A binder for this site on the conserved domain protein of Streptococcus parauberis had to deal with several kinds of chemistry at once. Aromatic rings on the target's strands offered surfaces to bury, but close by lay arginines and a lysine, whose long hydrocarbon stems end in charges that need water or a partner. A neighboring helical stretch added acidic and polar groups.

The target sequence was: MKREKIPSQLVESIGWENEIVEIQFLNGYIHRFQDIPKIYFDELMLNITDEKIHDFATNNAGSRVRKERR

The starting design was an antibody Fv: VH: EVQLVESGGGLVQPGGSLRLSCVASGLTISNYAMSWVRQAPGKGLEWVSAITGRGGDTYYSDSVKGRFTISRDSSMNTLYLQMDSLRVEDTAVYFCARGPYESDPENDYITENFDYWGQGTLVTVSS VL: QSVVTQPPSVSAAPGQKVTISCSGGSFNNIILNVSWYQQLPGTAPKLLIYDNSNRPSGIPDRFSGSKSGTSATLDITGLQTGDEADYYCGTFLILKDTVVFGGGTKLTVL

In silico complex, binder last:
Amino acid sequence: MKREKIPSQLVESIGWENEIVEIQFLNGYIHRFQDIPKIYFDELMLNITDEKIHDFATNNAGSRVRKERR
Amino acid sequence: EVQLVESGGGLVQPGGSLRLSCVASGLTISNYAMSWVRQAPGKGLEWVSAITGRGGDTYYSDSVKGRFTISRDSSMNTLYLQMDSLRVEDTAVYFCARGPYESDPENDYITENFDYWGQGTLVTVSS
Amino acid sequence: QSVVTQPPSVSAAPGQKVTISCSGGSFNNIILNVSWYQQLPGTAPKLLIYDNSNRPSGIPDRFSGSKSGTSATLDITGLQTGDEADYYCGTFLILKDTVVFGGGTKLTVL
């Protein structure tokens, strides 16, 4: 999945592919959210803020996938 | 069939040291993230430390960082907690607890999902 | 002080339902997934619910979990006297590499 870098105090990057959102946190963890339609991802990314990221992450079901090496 | 058996608890003075052991059977310990969780008498659960599965990375709560060391010996199938500079507030029952199976060393993380627990070993720190 | 807060006690009659809450978190303490544990008197904790709502094998469906925002709940229906225990929520603080538990909830079946 290709992820876009975000200027954030919470996350490094966010991406969408096949109704899956991946959030890469600043410390390298990746959390994957299932069943996210493209329109909801587009709404998240529009004028994105850390508050929107926090609200998205706490209101959607997801799972920890891995910690990426830096 | 999975069993985790803690040992090594006892009475120790403040500033002393103890080493706890958790012997595993029915599982290969290095395939799992393993944690120590403690419970002071009459109190709630407190996560203490964890070691990841194949990667062996270690993590500590702020309350024990610099004083406690988690380790394992895969040949003995045993998890350890070395406790140094013990304080009265370290008095608790110490449980070892198993996290999820990890087959890929690049997916090396700790968890809140503890599906097996030992019965605990009591550590009492008192003058 | 726990990042997540539980009521200290709840009670209901046999056959009834109880709900135990686990709420909290903050900007730097993101609560993504919540697990629930039952601790019967004098025993080790037992996993009831993981990843907000999943039951391990052997846990009856009268135990159910859910999460909305920073608040998670454990529902126990058809209460039995054997359900008298302490109940803990747990979560991983992804930005801090730590696990935290709630303070626990004592369930009394009257």

All structures and binding outcomes here were computed by a model, and none was measured in an experiment. Residues are numbered sequentially along each chain, not by an antibody scheme. Binder residues carry VH or VL, and those without a prefix belong to the target.

At the start, CDR-L3 lay against F25, Y29 and R64, with VL D97 forming a salt bridge to K67. CDR-H3 met the strand around R64, which was paired with VH E112. CDR-L1 reached L10 and the helical region, and the VL framework touched T58 and N59. Each mutant was made from the running best and compared with it.

For the VL L95E mutant, predicted affinity declined sharply. The leucine in CDR-L3 had packed against F25, whereas the glutamate left that ring and lay against L10. New hydrogen bonds appeared from VH Y59 to K67 and from VH T111 to R64, while the one between the VL G69 backbone and N59 disappeared. A carboxylate is costly to remove from water, and placing it beside hydrophobic residues probably outweighed those polar gains.

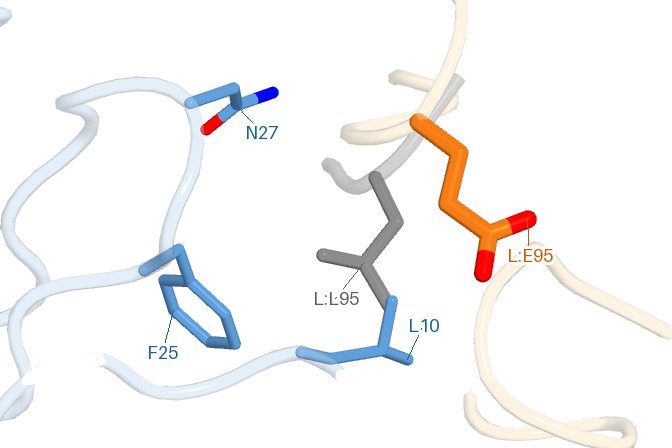
VL L95E is shown with L10, F25 and N27, with the old side chain gray, the new one orange and target residues blue, as in all the close-ups. Each close-up shows one of several predicted models, with close polar atoms joined by dashes; the text goes by what most predictions agree on, which may be fewer bonds.

With VL I94V, the modelled association seemed to deteriorate greatly. Like the isoleucine, valine at this CDR-L3 position packed on F25 and Y29 and made a backbone hydrogen bond to N27, and VL L32 even gained a contact with F33. The contacts therefore did not explain the loss. Valine is one carbon shorter and may have filled the space against the rings less snugly.

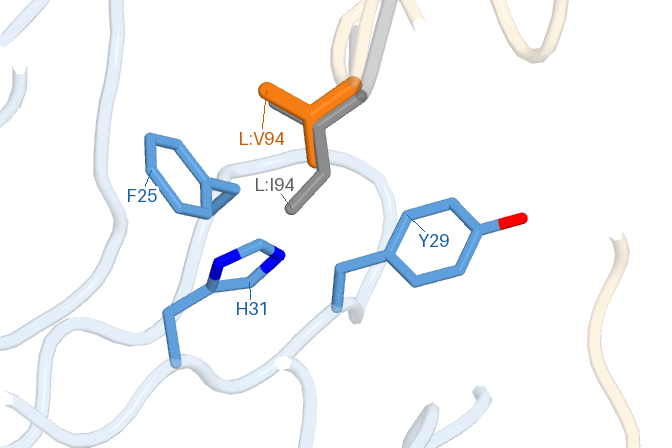
VL I94V is shown with F25, Y29 and H31.

VL D97N amounted to a large predicted setback. Asparagine preserved this CDR-L3 residue's hydrogen bond and packing with Y29, but the salt bridge to K67 was gone, as was the backbone hydrogen bond from VH I110 to R64. Because an amide has nearly the shape of a carboxylate, the comparison suggested that the negative charge itself mattered beside this basic strand.

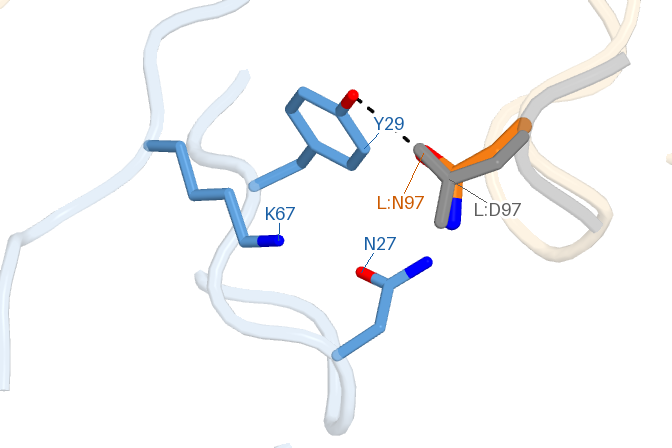
VL D97N is shown with N27, Y29 and K67.

For VH Y109D, the computed affinity fell. The tyrosine in CDR-H3 had rested on Y29, R64 and R66, and the aspartate kept only Y29. An acid might look attractive near arginines, yet no salt bridge formed. The short side chain apparently gave up useful packing without gaining a charged partner.

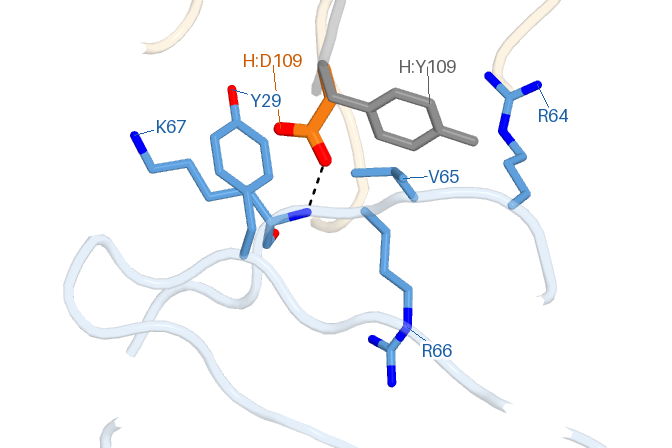
VH Y109D is shown with Y29, R64, V65, R66 and K67.

With VL F27I, the predicted association seemed to improve. Phenylalanine at this CDR-L1 position had packed on L10 and D50, and isoleucine kept both while adding H54. The compact, branched side chain may have settled more easily between the target's loop and helix in this design. The substitution was carried forward, and this mutant became the running best.

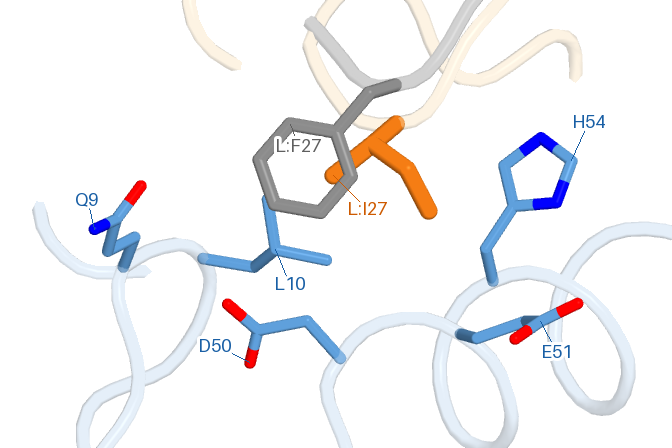
VL F27I is shown with Q9, L10, D50, E51 and H54.

The verdict on VL I94F was a large setback in predicted binding. In the running best, the isoleucine touched F25, Y29 and R64. Phenylalanine exchanged R64 for H31 while keeping the backbone bond to N27. Around it, VH E112 lost its salt bridge to R64, and VL L95 lost both its packing on F25 and a backbone bond to N27 that it made in the running best. Since a smaller and a larger hydrophobic residue had both fared badly, this position seemed to need a close match in shape.

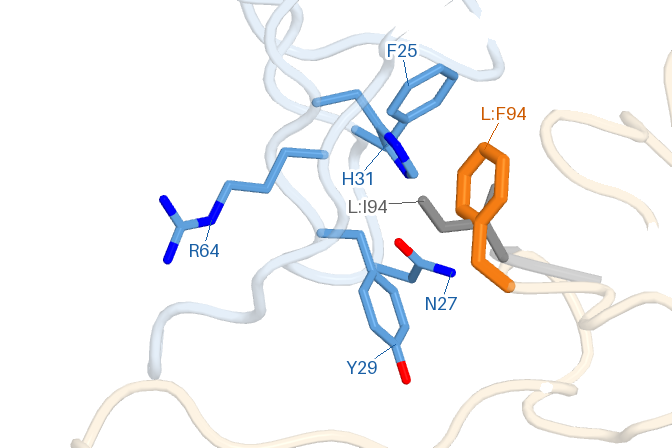
VL I94F is shown with F25, N27, Y29, H31 and R64.

For the VL K96N mutant, predicted affinity dropped steeply. The lysine had only grazed N27, and the asparagine made no lasting contact with the target. Next door, however, VL L95 lost its backbone hydrogen bond to N27. The lysine may have helped hold CDR-L3 in shape, which would make it important despite its minimal direct contact.

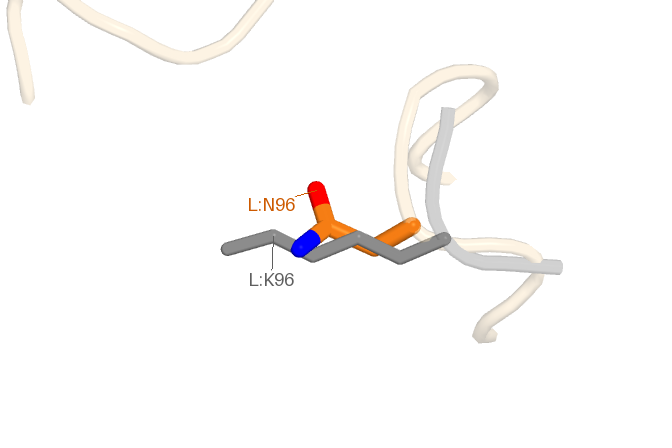
VL K96N is shown alone, with no target residue near enough to be drawn.

With VL I31T, the computed association appeared to weaken greatly. Both the old and new CDR-L1 side chains merely brushed T58, but their surroundings changed. The hydrogen bonds from VL K67 to the T58 backbone and from the VL G69 backbone to N59 were lost, along with VL I94 packing on R64. In exchange, VL G69 bonded to the T58 backbone and VL L32 reached F25. The isoleucine plausibly supported the loop and adjoining framework in a way that a smaller, polar threonine could not.

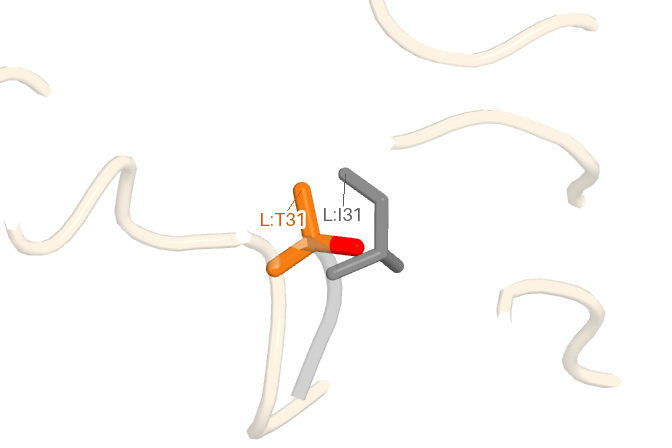
VL I31T is shown alone, as no target residue lies close enough to be drawn.

VL S26Y came out as a large predicted setback. The serine in CDR-L1 had made a backbone hydrogen bond to H54, whereas the tyrosine found no stable contact. VL I27 also came away from L10, and hydrogen bonds were lost from VL G69 to N59 and from VH Y109 to the R64 backbone. The bulky ring probably shifted the loop, with effects extending across the interface.

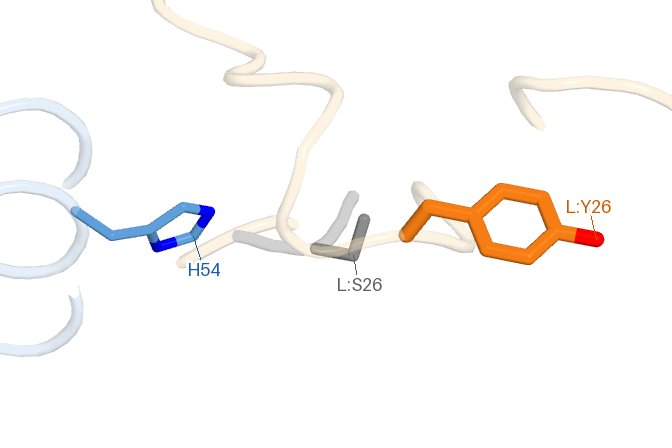
VL S26Y is shown with H54.

For VL S26V, modelled affinity also declined sharply. Valine retained the backbone bond to H54, so losing that bond could not account for both results at this position. VL I27 again left L10, VL I94 traded R64 for H31, and VL L95 lost its bond to N27. The shared loss at L10 suggested that a small, polar serine let its neighbor sit better than either larger residue did.

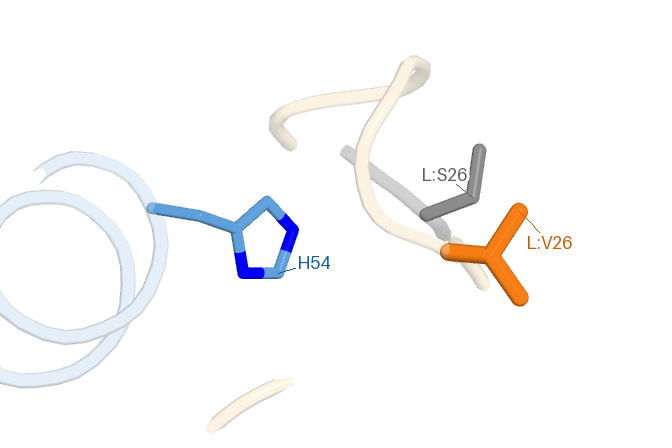
VL S26V is shown with H54.

With VH Y109L, the predicted association seemed to strengthen. In the running best, the tyrosine packed on R64 and R66 and hydrogen bonded to the R64 backbone. Leucine gave up that bond but lay against Y29, R64, V65, R66 and K67. The VL S26 backbone bond to H54 also disappeared. Arginine and lysine stems can serve as hydrophobic surface, and broader packing along this strand would explain why leucine gained where aspartate had lost. This mutant, which also carried VL F27I, became the running best.

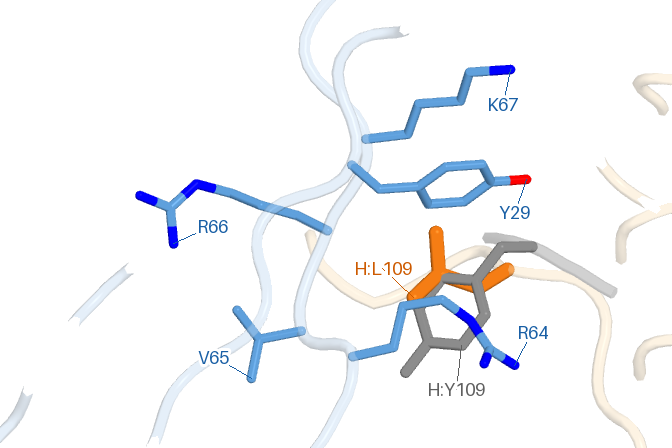
VH Y109L is shown with Y29, R64, V65, R66 and K67.

In sum, VL L95Y was a setback for predicted binding. Leucine had packed on F25 and bonded through its backbone to N27. Tyrosine packed on F25, L26 and N27 and hydrogen bonded to the backbones of L10 and L26, but the N27 bond was lost, as was VL I94 packing on R64. The added contacts may have come at the cost of displacing CDR-L3. Like glutamate before it, tyrosine seemed to suit this spot less well than a medium-sized aliphatic side chain.

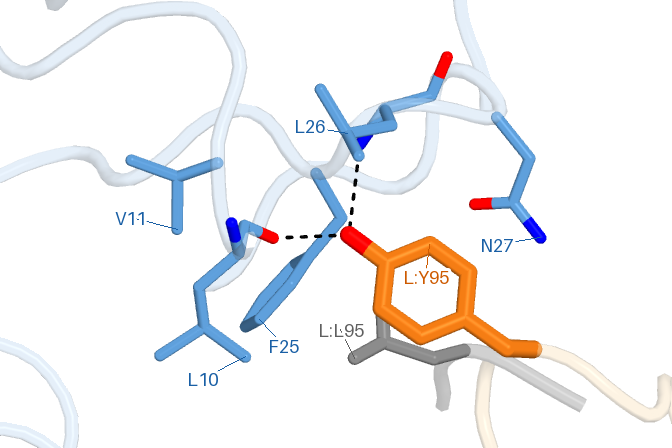
VL L95Y is shown with L10, V11, F25, L26 and N27.

For the VH Y59N mutant, computed affinity declined. The tyrosine in CDR-H2 had made only glancing contact with Y29 and K67, and the shorter asparagine had no persistent contact at all. VH N107 also lost its packing on V65. The ring may have buttressed the edge of the interface, although such light contacts gave only a partial explanation.

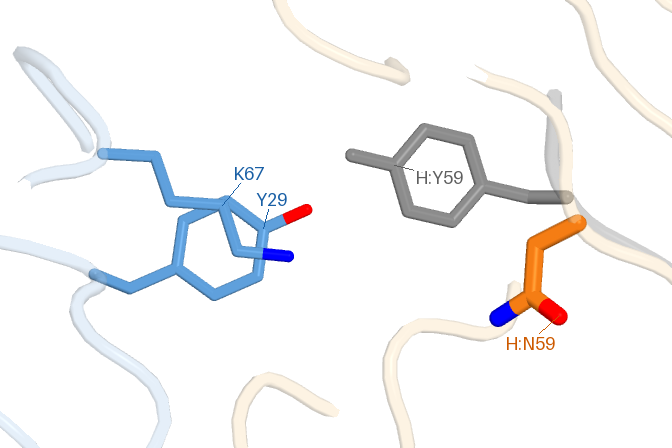
VH Y59N is shown with Y29 and K67.

With VL F92Y, the modelled association seemed to deteriorate markedly. Either ring at this CDR-L3 position packed on Y29 and R64. With tyrosine, however, VH L109 lost V65, VL I94 shifted from R64 to H31, and VL L95 lost its bond to N27. The added hydroxyl made no hydrogen bond to the target and probably crowded a region where the heavy and light chain loops fitted closely together.

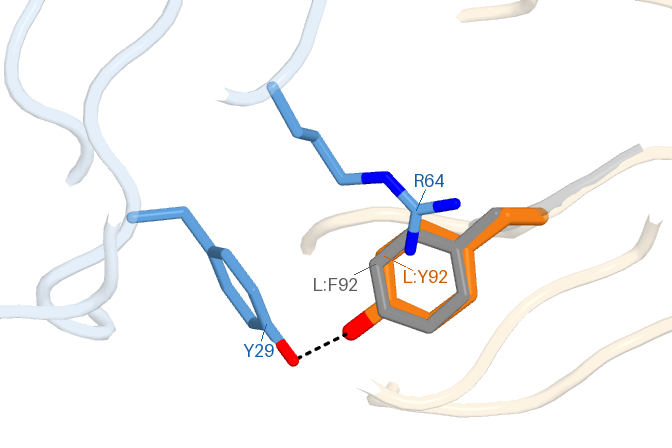
VL F92Y is shown with Y29 and R64.

VL I27F proved a neutral change in predicted binding. The isoleucine now touched L10, D50, E51 and H54, while the restored phenylalanine touched only E51 and H54. Less packing thus brought no clear penalty. Isoleucine's earlier advantage may have depended on its context, since it was not evident with VH L109 present. The running best was kept.

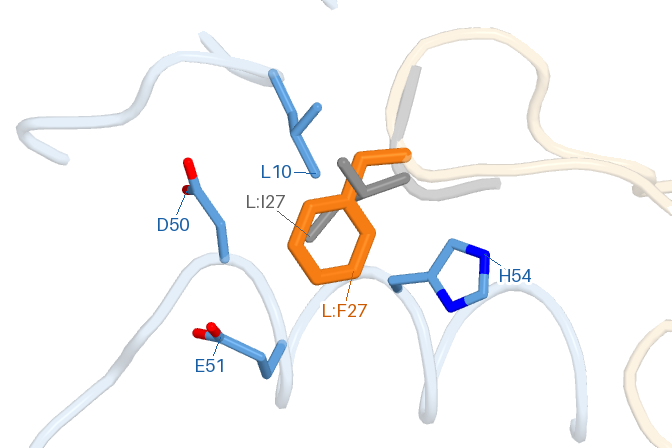
VL I27F is shown with L10, D50, E51 and H54.

The best design overall was VH Y109L/VL F27I. Its predicted binding was far better than that of the starting design, and its interface was modelled with confidence.

Its sequence was: VH: EVQLVESGGGLVQPGGSLRLSCVASGLTISNYAMSWVRQAPGKGLEWVSAITGRGGDTYYSDSVKGRFTISRDSSMNTLYLQMDSLRVEDTAVYFCARGPYESDPENDLITENFDYWGQGTLVTVSS VL: QSVVTQPPSVSAAPGQKVTISCSGGSINNIILNVSWYQQLPGTAPKLLIYDNSNRPSGIPDRFSGSKSGTSATLDITGLQTGDEADYYCGTFLILKDTVVFGGGTKLTVL

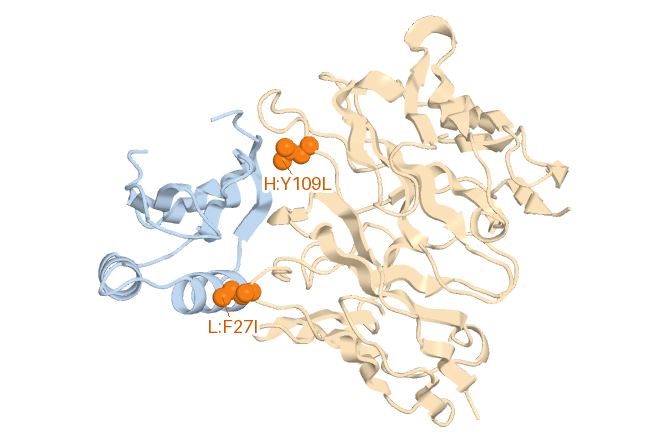
The final complex is shown with the target pale blue, the binder pale orange and the side chains that differ from the start as orange spheres.

Taken together, the predictions favored closely fitted hydrophobic side chains over F25, Y29 and the stem of R64: phenylalanine at VL 92, isoleucine at VL 94 and leucine at VL 95. They favored leucine at VH 109 along the strand from R64 to K67, and an acid at VL 97 to pair with K67, while VH E112 remained the partner of R64. Against the helix, VL 27 accepted isoleucine or phenylalanine, with isoleucine preferred before VH 109 changed.

The predictions also favored keeping VL S26, VL I31, VL K96 and VH Y59, whose light contacts probably understated their supporting roles. They argued against acids at the packing positions VL 95 and VH 109, against neutralizing VL D97, and against resizing the hydrophobic residues of CDR-L3, where even a carbon removed or a hydroxyl added was predicted to be costly.